Side-chain swaps in a minibinder against a bacterial AB hydrolase-1 domain

Target, an AB hydrolase-1 domain-containing protein: MILGLAYAATHSDGVRAVVTLGSGPISYEYLGVFVDNQSTRLWPSEIEIRDFWKDPAREAANFDRANFERLRAATSAYFYDRKKALQMAMELDPNDYNFRVPPAFIKAEGKYDIRPKLGTIAAPVLLLQGRQDLAGEANVCEAHSLIANSKLAFIDKCGHMPWLEQPEQTWKTVNDFLAHLPD

Starting binder, 69 residues: LESFDDLEDPILISAEFGLFETSEGVVFESPDLAVTRDEEGRIQVRAQTSGLKSDKPVRELIRFARRLS

Predicted starting complex, target first:
Amino acid sequence: MILGLAYAATHSDGVRAVVTLGSGPISYEYLGVFVDNQSTRLWPSEIEIRDFWKDPAREAANFDRANFERLRAATSAYFYDRKKALQMAMELDPNDYNFRVPPAFIKAEGKYDIRPKLGTIAAPVLLLQGRQDLAGEANVCEAHSLIANSKLAFIDKCGHMPWLEQPEQTWKTVNDFLAHLPD
Amino acid sequence: LESFDDLEDPILISAEFGLFETSEGVVFESPDLAVTRDEEGRIQVRAQTSGLKSDKPVRELIRFARRLS
Repeated sequence: MILGLAYAATHSDGVRAVVTLGSGPISYEYLGVFVDNQSTRLWPSEIEIRDFWKDPAREAANFDRANFERLRAATSAYFYDRKKALQMAMELDPNDYNFRVPPAFIKAEGKYDIRPKLGTIAAPVLLLQGRQDLAGEANVCEAHSLIANSKLAFIDKCGHMPWLEQPEQTWKTVNDFLAHLPD
Repeated sequence: LESFDDLEDPILISAEFGLFETSEGVVFESPDLAVTRDEEGRIQVRAQTSGLKSDKPVRELIRFARRLS
């Protein structure tokens, strides 16, 4: 969501349309809401695993594993359907991720806010979110209010990854949007 | 994102994978796909993924994008 919208804000004449699948925090304040919602959705056993790997000594000894195990333990917060979350958690591979690249971005940006950039987007935008997305509704509703040429669509029984959890409804919603783009 | 600048009027698919904390800050994955049509009308998909070492985590997202009409 964030990088695609930021790109469209600087390339409005060179982009046909933007479709966001799942919502990311558009500001530092919404990041706090996202993090809190993760914590409130986890089972006690998942919190224990996350807290075990948050130990600074364990992270220092094995940075990649500590970050991977925290990601895996948090997977349940990202799905409406817990069975799908557990299936994804079993399929995660630590070798597919580079946990060191993104911290440099967050450290450099500090208390980031993309809301000033959203008003510059002229391209058509579809904001598609699961009703049960841990990002919450306020974040995507504000993004919608700031992007003049945008549509907001919610999918029920769906968390943070609509193409995985509700693939048919996601596909129909996206194709309907694309079919009605002006020539 | 310079890797898309050579494309003519792409449709951007911007997803959000996950959020996790490190000792140095909060990290999230935001894969972007650019969808174009070639001269024969065939769908072309280009992916740019920050924080990924392979396309495996985005494989189903790429399959979704290739099914667009």

The binder's first strand pairs with the target's strand around V19 and L21, then runs on toward target F34, F63 and Y78. Its second strand passes target I2 and F105, a loop meets target D96 to N98, and its helix lies against target W163, W171 and V174. All structures here are computed, so every effect on binding is a prediction rather than a measurement. Each mutant is built on the best design so far, the incumbent, and swaps always name binder residues.

1. Swapped into the incumbent, A15G, F17E, S30D and L68V together greatly impair predicted binding. In the binder's first strand, G15 gives up a backbone hydrogen bond to target M1, and E17 loses the phenylalanine's contact with target W163. Binder D30 trades a hydrogen bond to target M1 for contact with L3, while V68 keeps target L178 but not V174. Thinner hydrophobic coverage is a plausible cause, though no swap is isolated.

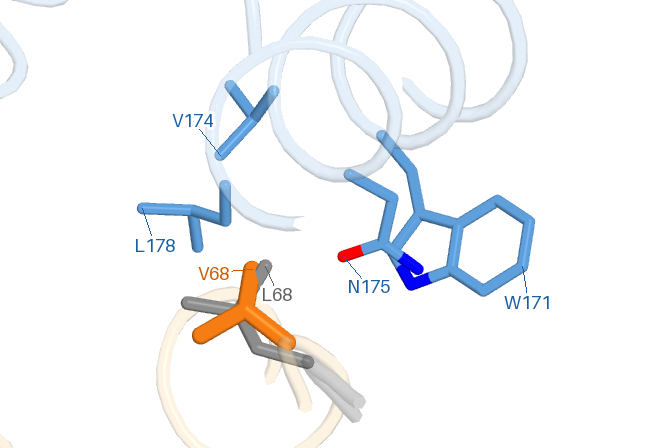
L68V beside target W171, V174, N175 and L178, with the old side chain gray, the new one orange and target residues blue. Dashes in these pictures mark polar contacts in a single prediction; the text goes by what most predictions agree on, which may be fewer bonds.

2. The set F4V, D5I, F17L and T22V appears highly detrimental to predicted binding. In the binder's opening loop, V4 and I5 let go of target Y7, and the hydrogen bond to target H11 disappears. Binder L17 still touches target W163, while V22 leaves target F63 and N67 for P103. Blame cannot be apportioned among them.

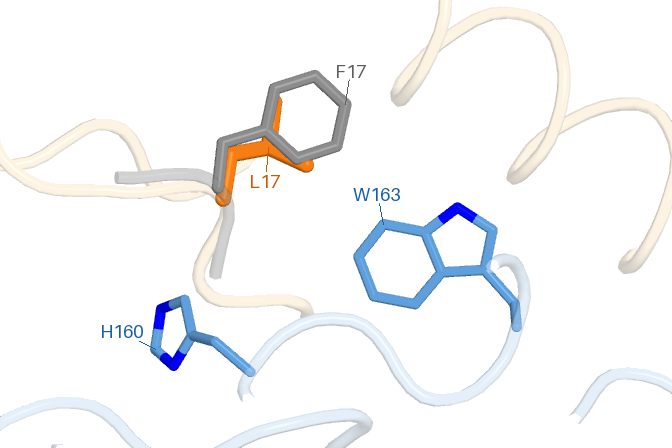
F17L with target H160 and W163.

3. Grafting L19R onto the incumbent leaves its predicted grip about unchanged. The first-strand leucine lies against target L31 and F34, with backbone hydrogen bonds to target Q38 and Y78. Arginine drops those bonds but touches target F34 and Y78, its long aliphatic stem perhaps standing in for leucine. The starting design stays in place.

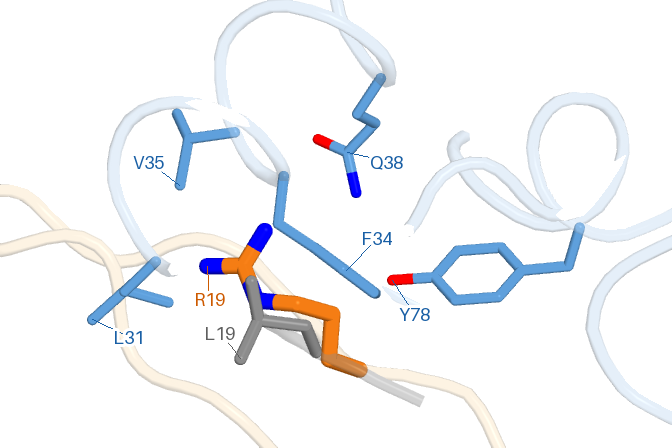
L19R among target L31, F34, V35, Q38 and Y78.

4. Carrying E60K, the modelled complex appears about as stable as the incumbent. Glutamate and lysine both rest against target L164 from the binder's helix, which suggests that the contact uses the side chain's carbon atoms and is indifferent to charge. The swap is not kept.

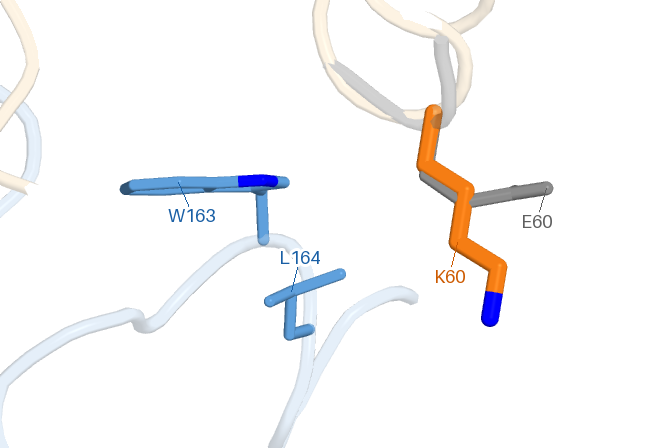
E60K next to target W163 and L164.

5. The interaction made by the D5Y, A15D, F17V and L61V mutant is predicted to lose much strength against the incumbent. No reliable placement emerges, so its contacts are unknown. The original binder residues 15, 17 and 61 all touch target W163, and D5 hydrogen-bonds to target Y7 and H11. Adding charge and trimming side chains around one tryptophan may be too disruptive.

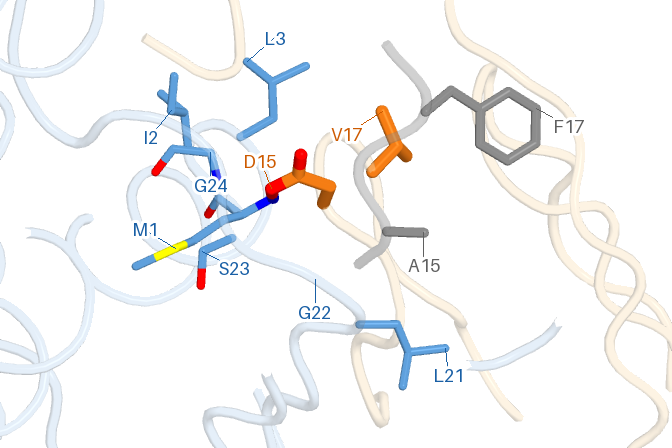
A15D and F17V with target M1 to L3 and L21 to G24.

6. The I13D mutant's predicted binding falls far short of the incumbent's, and it cannot be positioned with confidence. Isoleucine sits in the paired strand against target V19 and L21. Aspartate would bring a charge onto that hydrocarbon surface with no evident partner, and it is also a poor strand former. Either effect could undo the pairing.

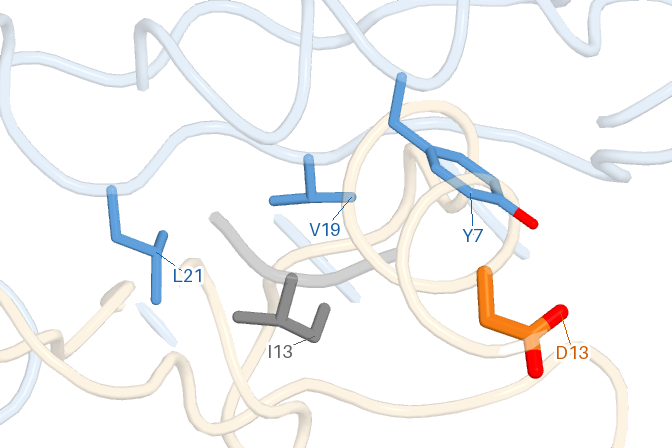
I13D laid onto the earlier design's pose, near target Y7, V19 and L21.

7. Swapped into the incumbent, L1M, P10R, A15K and F17G sharply weaken computed binding. Binder R10 keeps the backbone bond to target R16 and adds hydrogen bonds to target Y7 and G14, while K15 retains the alanine's contacts. However, binder M1 loses target Y7, G17 loses target W163, and binder L19 slips off target L31 and F34. The new polar contacts seemingly fail to repay the lost packing.

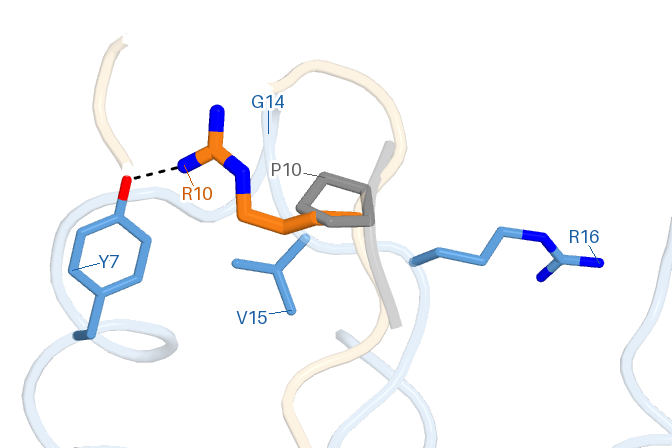
P10R alongside target Y7, G14, V15 and R16.

8. The combination I11H, L12V, S14D and F64Y appears severely detrimental to predicted binding, yielding no trustworthy pose. Binder I11, L12 and S14 form much of the paired strand, with the S14 hydroxyl bonding to the target backbone at M1 and G4. Binder F64 nestles among target L21, W163, T170, W171 and V174. A carboxylate or an extra hydroxyl could be hard to accommodate in these places, but their separate effects are unknown.

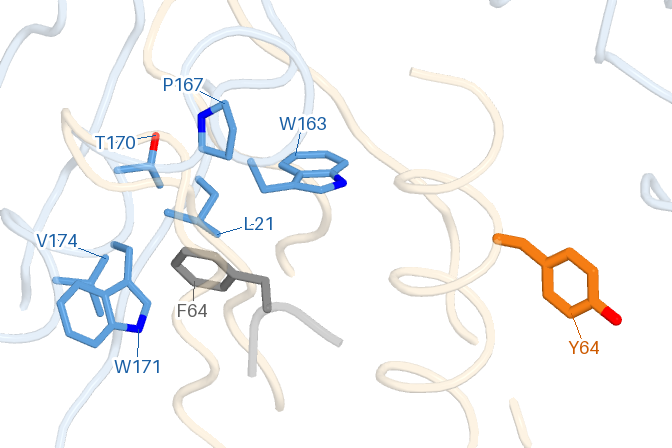
F64Y laid onto the earlier design's pose, amid target L21, W163, P167, T170, W171 and V174.

9. Grafting P31V onto the incumbent improves its predicted grip. Neither residue touches the target consistently, so direct contact does not explain the gain. Valine suits a strand and restores the backbone NH that proline lacks, so it may regularize the binder's second strand. Elsewhere, binder E16 gains hydrogen bonds to the backbone of target M1 and I2 while losing its pairing with target L21. This mutant becomes the incumbent.

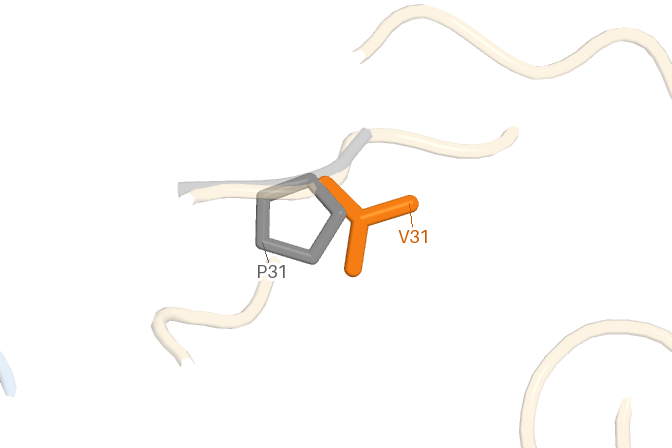
P31V, with no target residue near enough to be drawn.

10. Carrying L19R, now alongside V31, the modelled complex appears roughly as stable as the incumbent. Arginine gives up the leucine's contacts with target P25 and L31 but holds F34 and the backbone bond to target Y78. The position again tolerates a long, charged side chain, and leucine is retained.

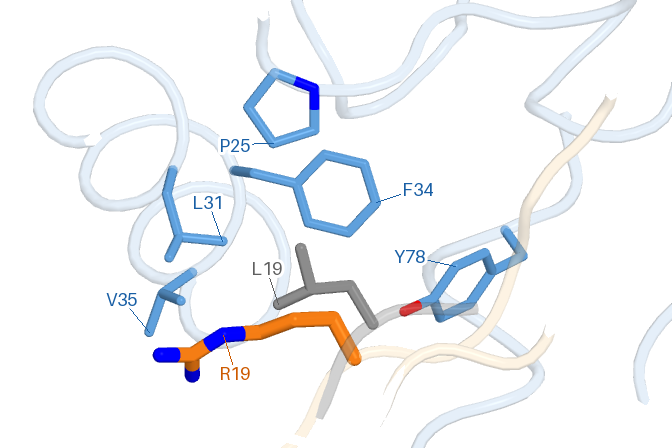
L19R with target P25, L31, F34, V35 and Y78.

11. The interaction made by the E29F mutant gains predicted strength over the incumbent. The second-strand glutamate touches only target Y97, whereas phenylalanine also reaches target L71 and F99. An aromatic ring probably suits this cluster of nonpolar surfaces better than a carboxylate, which is costly to strip of water. E29F is carried forward.

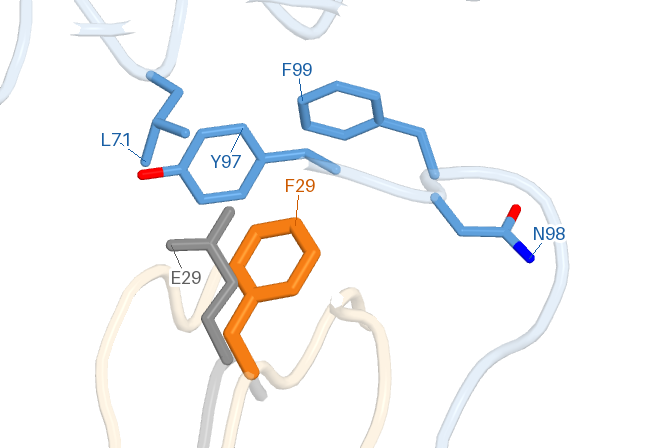
E29F facing target L71, Y97, N98 and F99.

12. With F17L, F20V, F28P and D32L, binding is predicted to outperform the incumbent. Binder L17 touches target W163, whereas F17 had shifted to target Y78, Y97 and M161. The smaller binder V20 keeps target N67 and F99, and P28 meets target P102 and F105. Binder L32 replaces a hydrogen bond to target G4 with packing along target L3, G4 and Y7. That nonpolar coverage may help, but credit belongs to the group, which is adopted whole.

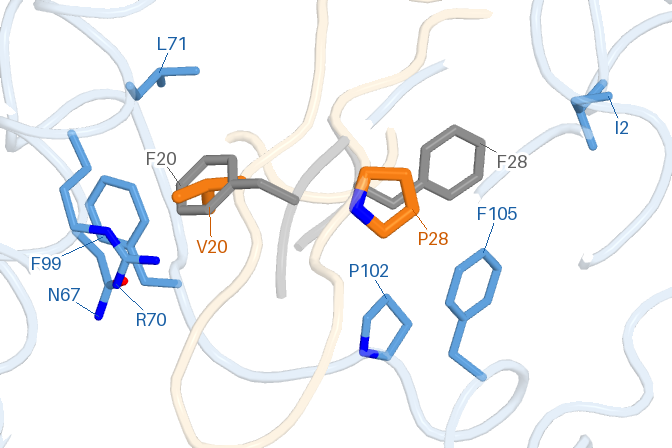
F20V and F28P with target I2, N67, R70, L71, F99, P102 and F105.

13. Swapped into the incumbent, E16V, E24R, P28F and F29P scarcely alter predicted binding. Binder V16 loses hydrogen bonds to target M1 and I2 but pairs with target G22, and R24 turns a salt bridge with target R100 into a meeting of like charges. Binder F28 reaches target I2, P25, L31 and A104, while P29 keeps only target Y97. Gains and losses may cancel, and none of the swaps is kept.

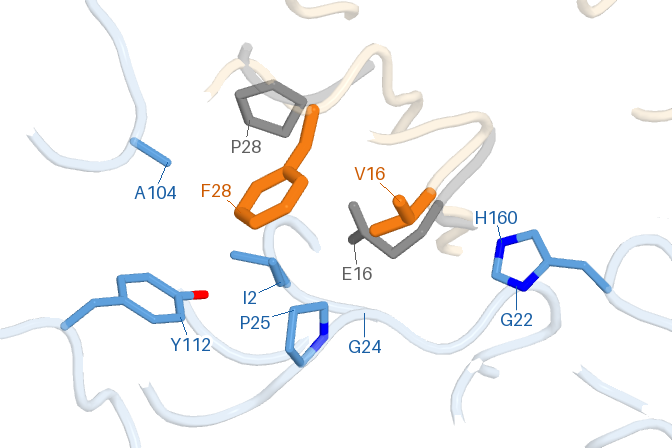
E16V and P28F with target I2, G22, G24, P25, A104, Y112 and H160.

14. L61K appears detrimental to predicted binding. Lysine still touches target W163 from the binder's helix, as leucine does, but binder F64 loses that tryptophan, P57 loses target Y97, and K56 loses its salt bridge to target D93. A charge here may unsettle the seating of the helix.

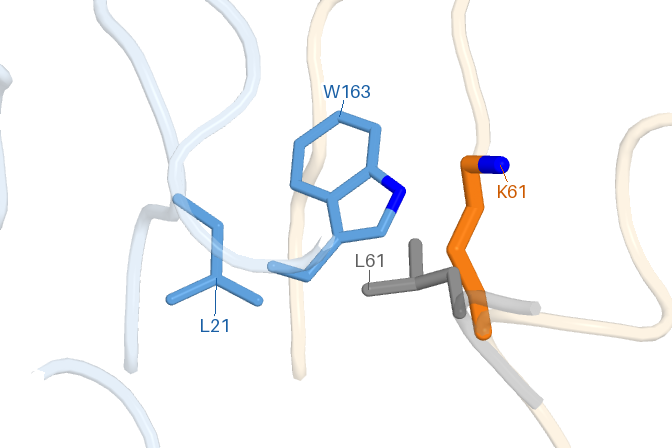
L61K beside target L21 and W163.

15. Grafting E16D, E21D, F29M and S30L onto the incumbent leaves its computed grip much the same. The shorter binder D16 gives up target M1 and I2 and bonds to target H160, while D21 preserves the backbone bond to target R70. Binder M29 holds target Y97 and F99 but not L71, and L30 adds target F105 to its L3 contact, possibly compensating. The incumbent stands.

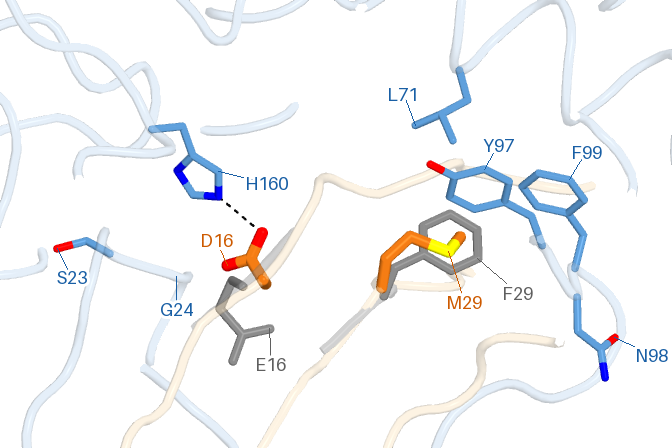
E16D and F29M with target S23, G24, L71, Y97, N98, F99 and H160.

16. Carrying F4I, I11Y, T22H and V31M, the modelled complex appears less stable than the incumbent. Binder I4 still touches target Y7 but loses its backbone bond there, Y11 exchanges target R16 for A17, and H22 keeps target F63 without N67. Binder M31 reaches target W163 as binder L17 loses it, hinting at crowding, although the cause is not isolated.

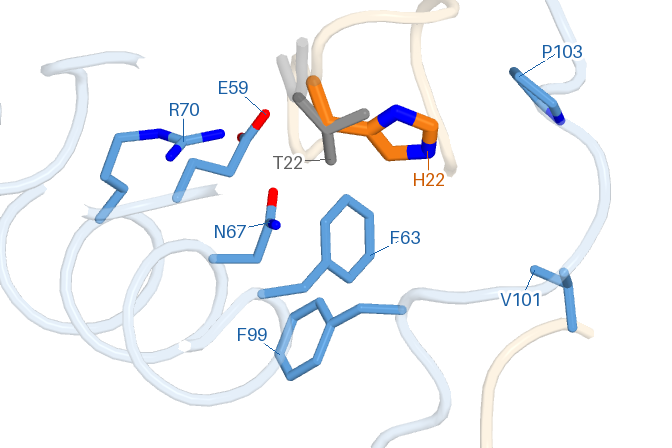
T22H among target E59, F63, N67, R70, F99, V101 and P103.

17. The interaction made by the L61R mutant is predicted to lose considerable strength against the incumbent. Arginine maintains contact with target W163, yet the helix again loses its links to target D93 and Y97. Together with the lysine result, this suggests that a long, positive side chain fits poorly where leucine sits.

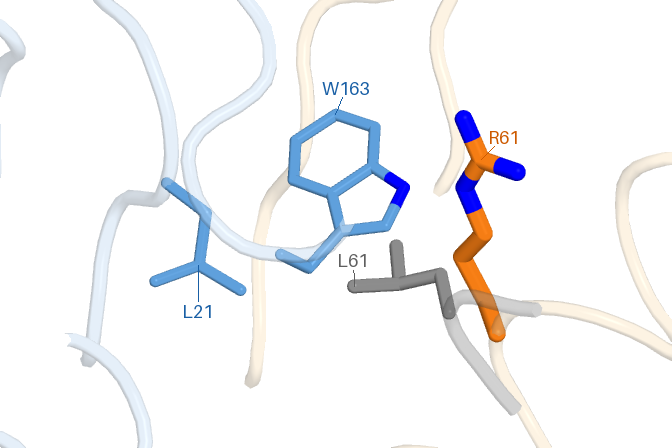
L61R beside target L21 and W163.

The best design overall is mutant 12, which carries P31V, E29F, F17L, F20V, F28P and D32L. Its interface is modelled with confidence, and it is predicted to bind far better than the starting binder.

Final binder: LESFDDLEDPILISAELGLVETSEGVVPFSVLLAVTRDEEGRIQVRAQTSGLKSDKPVRELIRFARRLS

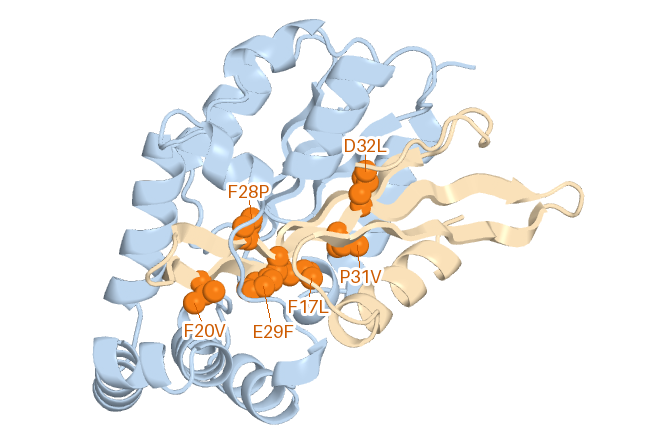
The whole final complex, with the target pale blue, the binder pale orange and side chains that differ from the start as orange spheres.

The predictions favor a binder that pairs its residues 12 to 14 with the target's strand and surrounds that pairing with nonpolar side chains. Binder position 13 is best kept hydrophobic against target L21, and position 61 prefers leucine to lysine or arginine beside target W163. Binder A15, L17 and F64 share that tryptophan, while S14 bonds to the target backbone, though these positions are varied only in groups. At binder position 29, phenylalanine is favored over glutamate against target L71, Y97 and F99, and at 31 valine is favored over proline, perhaps for the strand's own sake. Binder V20, P28 and L32 have support only as part of a set. Positive charge is tolerated at binder positions 19 and 60. The predictions argue against aspartate at 13, positive charge at 61 and, more tentatively, stripping away the side chains that cover target W163.